# Fitting a nanobody to the charged strands of a polymer-forming cytoskeletal protein

A surface made largely of charged side chains poses an awkward problem, because a binder must compensate for every charge it pulls out of water. The site here, on a polymer-forming cytoskeletal protein from Thermodesulfobacteriales, was such a surface: β-strands bearing glutamates, arginines and a lysine, interspersed with glycines and a few aliphatic residues. Nothing was tested at the bench; all structures and effects on binding were computed.

Target sequence: MIFKRGGPEDINGYIGSGLKLEGKLSFPGKVRFEGEMQGELRGDFLIIGEKGRIVGEVEAKEIICAGEIEGRLRCQNLCLRKTARIRGEIFTDKLAVEEGARIEGQIKAVEEVQTPPLTGVKGAA

Starting nanobody: QLQLVESGGGLVQAGGSMRLSCAASRNISRANVGWHRQAPGKQRELVAKIIYSYIKYADSVKGRFTISRDNTKNTVYLQMNSLKVEDTAVYYCAASFPFSDIDYWGQGTQVTVSS

Co-folded model of the target and the binder:
Amino acid sequence: MIFKRGGPEDINGYIGSGLKLEGKLSFPGKVRFEGEMQGELRGDFLIIGEKGRIVGEVEAKEIICAGEIEGRLRCQNLCLRKTARIRGEIFTDKLAVEEGARIEGQIKAVEEVQTPPLTGVKGAA
Amino acid sequence: QLQLVESGGGLVQAGGSMRLSCAASRNISRANVGWHRQAPGKQRELVAKIIYSYIKYADSVKGRFTISRDNTKNTVYLQMNSLKVEDTAVYYCAASFPFSDIDYWGQGTQVTVSS
């Protein structure tokens, strides 16, 4: 008799193909995303599958993307699989791109820190 | 803090056109933006919004209204064509920055459509 536990992958969440979402989603841990979304997606480790489609803002420490993202990606480590299509802006420290991935837009290092005006008073006229 | 100021409202005949503008006091190129309206005795409702390249319209205005933005001018627009009496409302500009709980609203501009 064999006891079967879940698969060897350490995934804390799964958003399946066919789901259509609008809004703000935030997940702890490792999440696989295969749905459609317009809005804001935040996590620690995001795996965006080939069927994943996101318009808006994506933020995580690490992103592995095989799907489509139109908008802004912010992370520390980004891996674009061969099927990935990115349109917009990528802000990341490290970038790995598999042959076949497509990027249309800008790739920037970690966003520069902007200091308030020398007055130090927000909203003064 | 972000200030939003609507303009362009007023009186217009049914079938006519009107363009609303919303000027922002600072850069909103990274904001999700939209227009809402509130008719007398009704709750405020979404008219149109922009999330990066995604644009959504209320069913009641599809094909008649167009939302757009000019990030170099920090301005959001609502072009309203084929206006109907039921479009009479106060129109509010709204903005929110990604991953923020704060929504910014203008003070509204009256649009009155006469038959």

Residues are numbered sequentially along each chain, not by an antibody scheme. Each round made one substitution in the parent, the best design up to that point.

In the starting model, the nanobody's CDR1 lay beside target Arg72. CDR2 stretched from target Glu22, which paired with binder Lys49 and Lys56, across to target Glu70. CDR3 covered the area around target Glu40 and Glu57.

## Round 1: I51L

I51L, in CDR2, gave a large predicted gain. Binder Ile51 had rested against target Gly39, whereas leucine reached target Gln38 and Val55. Moving the branch one carbon farther from the backbone probably suited this uncharged patch better.

The neighbors shifted too. Binder Arg30 gained a salt bridge to target Glu57 and moved away from the like-charged target Arg74. Binder Tyr52 left target Arg72, settled against Gly56 and hydrogen-bonded to Glu57, while binder Asn32 lost its hydrogen bond to target Glu40. The gain may have owed as much to this resettling as to leucine's own contacts. I51L was carried forward as the new parent.

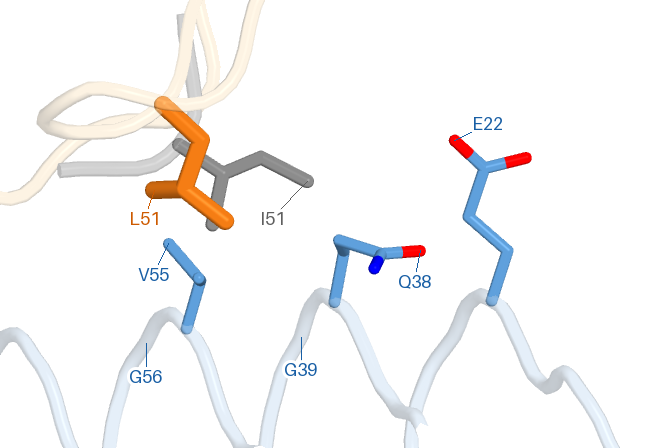
I51L near target Gln38, Gly39 and Val55, with the old side chain in gray, the new one in orange and target residues in blue. In every panel, a dashed line is a polar contact in that particular model; the text follows the consensus of the predictions, so the two can differ.

## Round 2: Y52R

Y52R ranked far worse than the parent. The binder's CDR2 tyrosine had lain across target Val55, Gly56, Glu70 and Gly71 while hydrogen-bonding to Glu57; with arginine, the nanobody could not be placed reliably. Glycines leave a strand's backbone open to a flat ring, and a flexible cation probably could not replace that fit, despite the glutamates nearby.

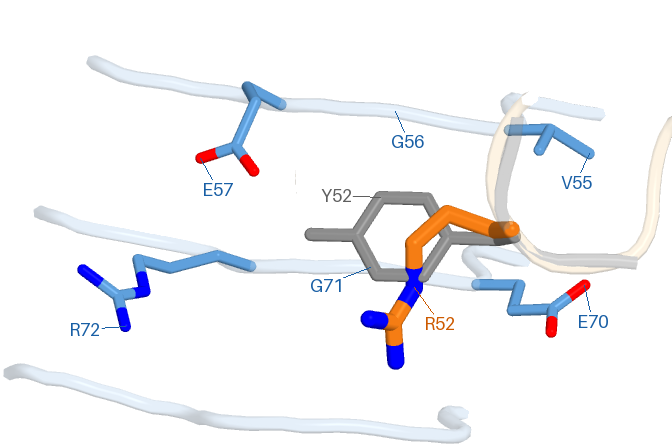
Y52R laid onto the parent's pose, beside target Val55, Gly56, Glu57, Glu70 and Gly71.

## Round 3: F99R

The calculation strongly disfavored F99R, in CDR3. Binder Phe99 had made a backbone hydrogen bond to target Glu40 and nestled among Glu40, Arg42, Glu57 and Glu59. The variant had no dependable binding mode. Although this patch is acidic, the ring probably exploited the hydrocarbon stems of those side chains, and arginine would also have faced the positive charge of target Arg42.

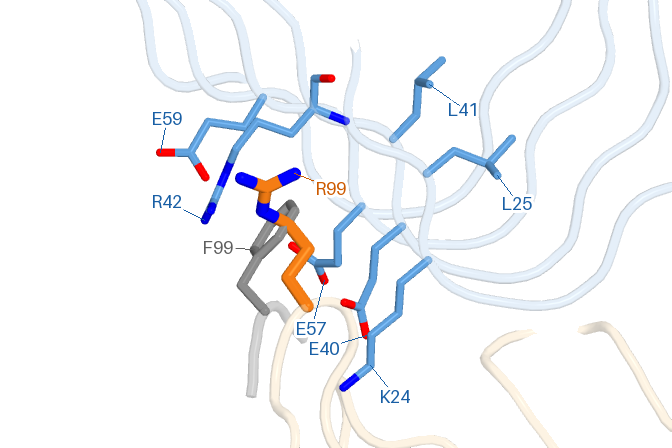
F99R laid onto the parent's pose, among target Glu40, Arg42, Glu57 and Glu59.

## Round 4: L51K

L51K brought a large predicted loss. Leucine's contacts with target Gln38 and Val55 gave way to a complex too uncertain to interpret. A likely cause was the cost of burying a charged amine against an uncharged patch.

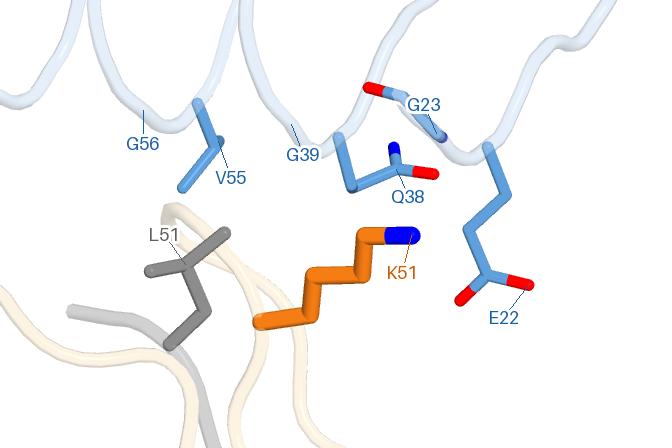
L51K laid onto the parent's pose, near target Glu22, Gln38 and Val55.

## Round 5: R30E

With R30E, in CDR1, the design ranked far worse. Binder Arg30 had paired with target Glu57 while lying against the like-charged target Arg72. Glutamate turned that apparent repulsion into a salt bridge with Arg72, but gave up the bridge to Glu57. A hydrogen bond from binder Tyr54 to target Glu22 also disappeared. The new ion pair seemed a poor trade, perhaps because it brought another acid to a glutamate-rich surface.

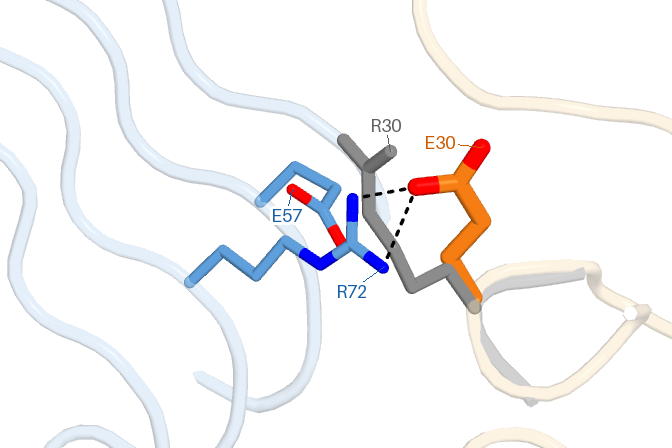
R30E with target Glu57 and Arg72, the parent laid onto the variant's pose.

## Round 6: P98K

P98K left the ranking essentially unchanged, and the parent was kept. Binder Pro98, in CDR3, had leaned on target Glu40 and Glu57. The variant docked differently, with a backbone hydrogen bond between Lys98 and target Arg72, so the tie said little about how lysine would suit the original arrangement.

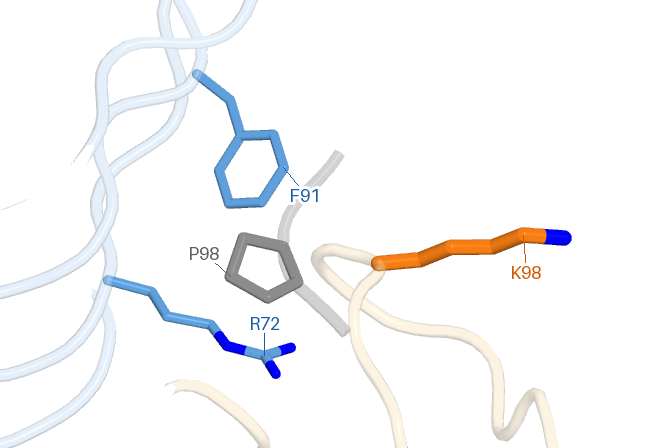
P98K with target Arg72 and Phe91, the parent laid onto the variant's pose.

## Round 7: I102V

I102V was neither favored nor disfavored. Neither side chain at this CDR3 position kept steady contact with the target. Binder Tyr54 again lost its hydrogen bond to target Glu22, this time without penalty, suggesting that the bond mattered little.

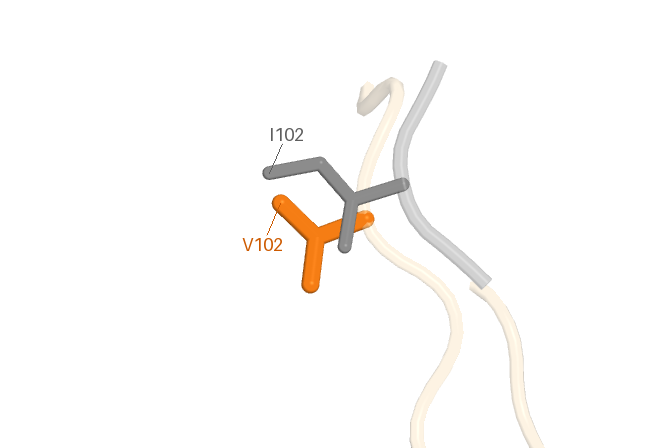
I102V, with no target residue close enough to be drawn.

## Round 8: F97D

A large predicted loss followed F97D, in CDR3. Binder Phe97 had only grazed target Lys24 and Glu40, yet the variant could not be docked with confidence. Such light contacts did not account for the loss; either removing the ring or adding a negative charge could have been responsible.

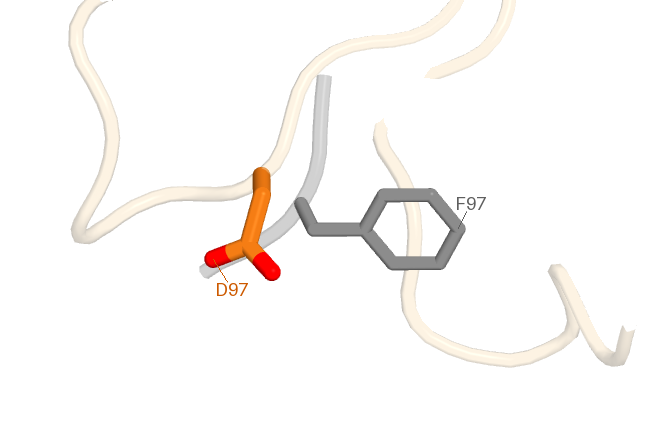
F97D laid onto the parent's pose, with no target residue close enough to be drawn.

## Round 9: F97T

F97T ranked about level with the parent. Threonine still brushed target Glu40, although binder Pro98 lost its contact with that residue. The ring therefore appeared dispensable, and aspartate had more likely failed through its charge near target Glu40 or an effect on loop shape.

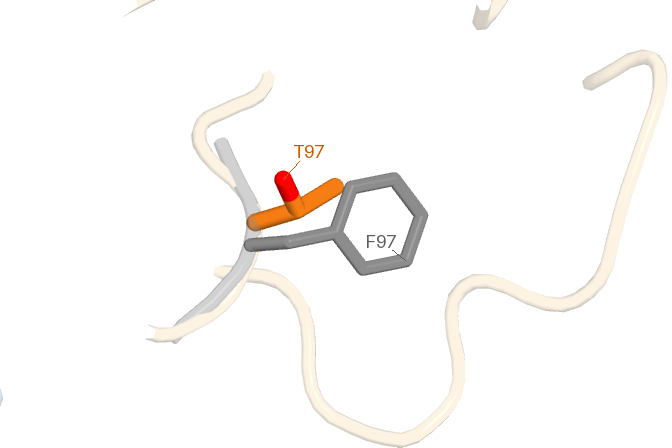
F97T, with no target residue near enough to appear.

## Round 10: K49E

K49E, in CDR2, was heavily disfavored by the calculation. Binder Lys49 had formed a salt bridge with target Glu22, and reversing its charge left no trustworthy pose. Setting one carboxylate against another presumably turned an anchor into a repulsion.

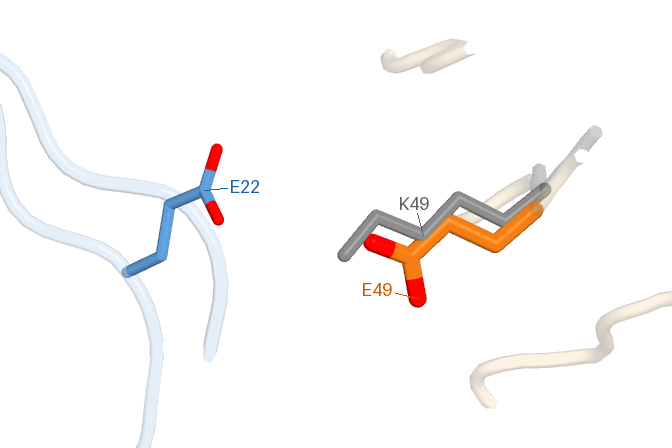
K49E beside target Glu22.

## Round 11: Y52L

Y52L produced a large predicted loss. Leucine still touched target Val55 and Glu70, but lacked tyrosine's contacts with Gly56 and Gly71 and its hydrogen bond to Glu57. Binder Arg30 gained a contact with target Gly71, while binder Tyr54 and Pro98 lost their links to target Glu22 and Glu40, respectively. Together with Y52R, this suggested that the position needed tyrosine's broad ring, its hydroxyl, or both.

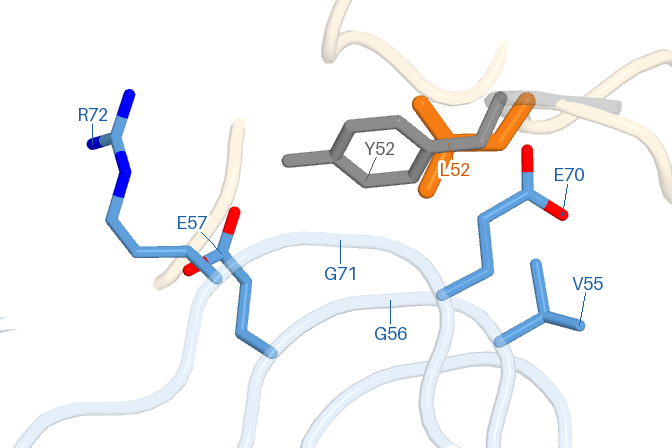
Y52L with target Val55, Gly56, Glu57, Glu70 and Gly71.

## Round 12: P98E

P98E made no appreciable difference to the ranking. As with lysine, the pose changed, and proline's contacts with target Glu40 and Glu57 were replaced by a backbone hydrogen bond to target Arg72. Since opposite charges behaved alike, the shift probably came from removing proline's constraint on the loop.

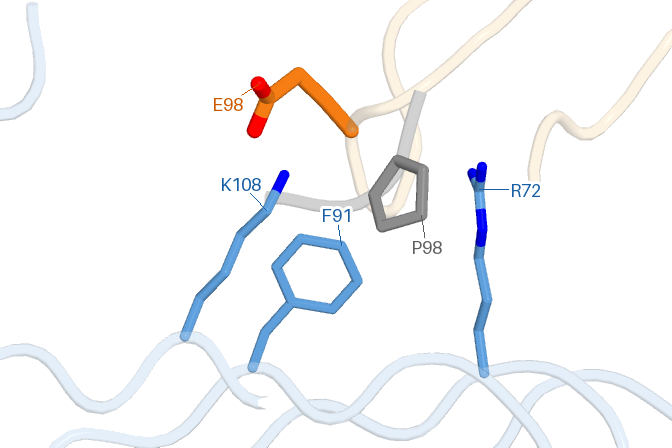
P98E with target Arg72, Phe91 and Lys108, the parent laid onto the variant's pose.

## Round 13: S53D

The CDR2 substitution S53D ranked far worse. Binder Ser53 had held target Glu70 through both backbone and side-chain hydrogen bonding, whereas the variant found no convincing placement. Serine's hydroxyl can donate a hydrogen bond to a carboxylate; aspartate normally cannot, and would be expected to repel it.

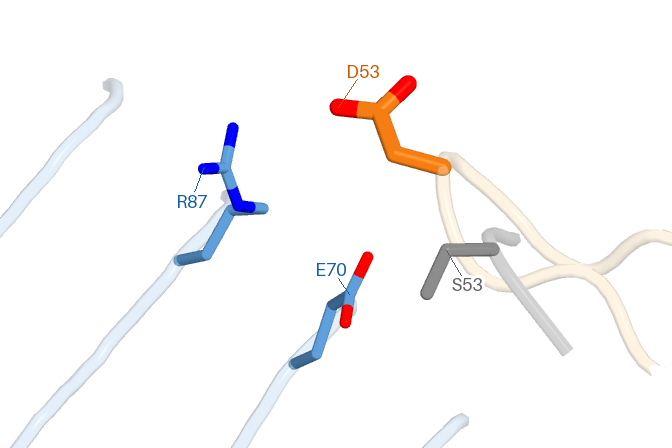
S53D near target Glu70 and Arg87.

## Round 14: D101S

The calculation was indifferent to D101S. At this CDR3 position, aspartate and serine alike made only glancing contact with target Lys24, so the charge apparently contributed little in this parent.

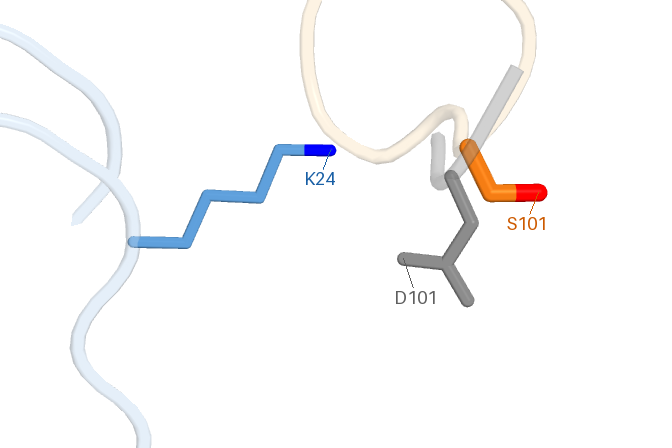
D101S beside target Lys24.

## Round 15: L51R

L51R came out as a large predicted loss. Where leucine had fitted against target Gln38 and Val55, arginine yielded no reliable complex. This echoed L51K and strengthened the inference that the patch suited a compact nonpolar side chain better than a long cation.

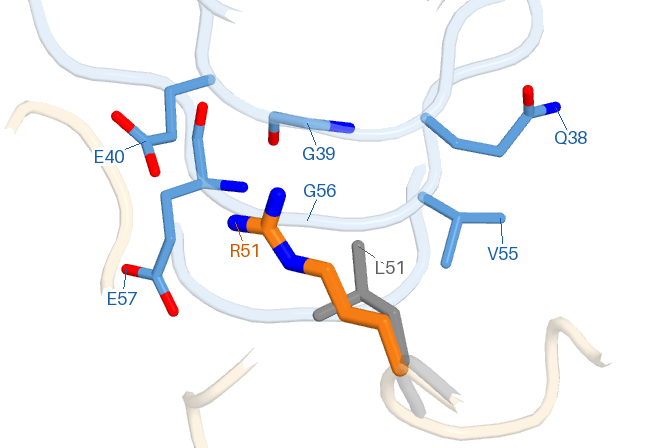
L51R laid onto the parent's pose, near target Gln38, Glu40, Val55 and Glu57.

## Round 16: S96R

S96R, in CDR3, ranked far better and was carried forward. Neither serine nor arginine made a lasting contact with the target, and binder Tyr54 lost its hydrogen bond to target Glu22, so the contacts did not explain the gain. Longer-range attraction to the acidic surface and a change in the loop's preferred shape were both possible, but neither was established.

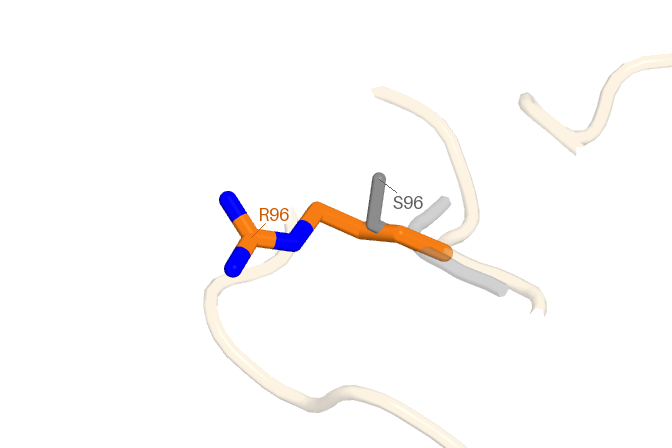
S96R, with no target residue close enough to be drawn.

## The resulting design: I51L+S96R

The best design overall carried I51L+S96R and ranked far better than the starting nanobody.

Final sequence: QLQLVESGGGLVQAGGSMRLSCAASRNISRANVGWHRQAPGKQRELVAKILYSYIKYADSVKGRFTISRDNTKNTVYLQMNSLKVEDTAVYYCAARFPFSDIDYWGQGTQVTVSS

Its interface was predicted with confidence. Binder Leu51 rested against target Val55, with binder Tyr54 covering target Gln38 and Val55. Binder Asp101 formed a salt bridge with target Lys24, although its contribution was not tested alongside Arg96.

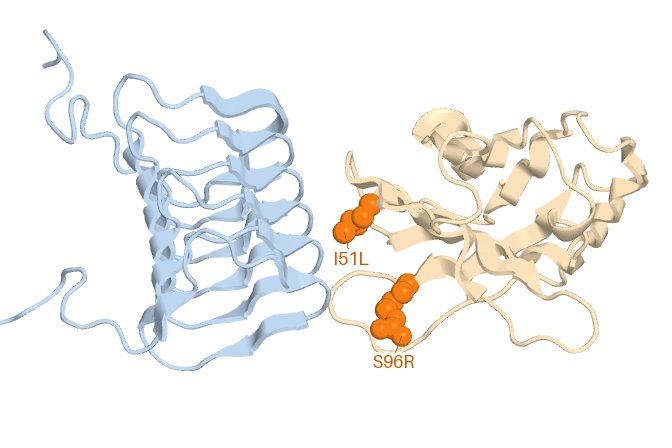
The whole final complex, with the target in pale blue, the binder in pale orange and the side chains of I51L+S96R as orange spheres.

## What this target wants from a binder

The predictions favored a nonpolar and aromatic center on the binder: leucine at 51 against target Val55, tyrosine at 52 over target Gly56 and Gly71, and phenylalanine at 99 among the side chains around target Glu40. Around that center they favored partners for the target's glutamates: binder Arg30 for Glu57, binder Lys49 for Glu22, and the small hydrogen-bond donor Ser53 for Glu70. Binder Tyr54 and Lys56 also lay in the interface but were never varied.

The calculation disfavored acids at binder positions 30, 49, 53 and 97. Yet the site's acidity did not make cations welcome everywhere: those tried at 51, 52 and 99 all brought large predicted losses, and added positive charge was favored only at 96, outside direct contact. Threonine at 97, serine at 101 and valine at 102 were tolerated without benefit, while replacing Pro98 changed the pose. Overall, the predictions favored preserving shape fit at the center and keeping complementary charge around its edge.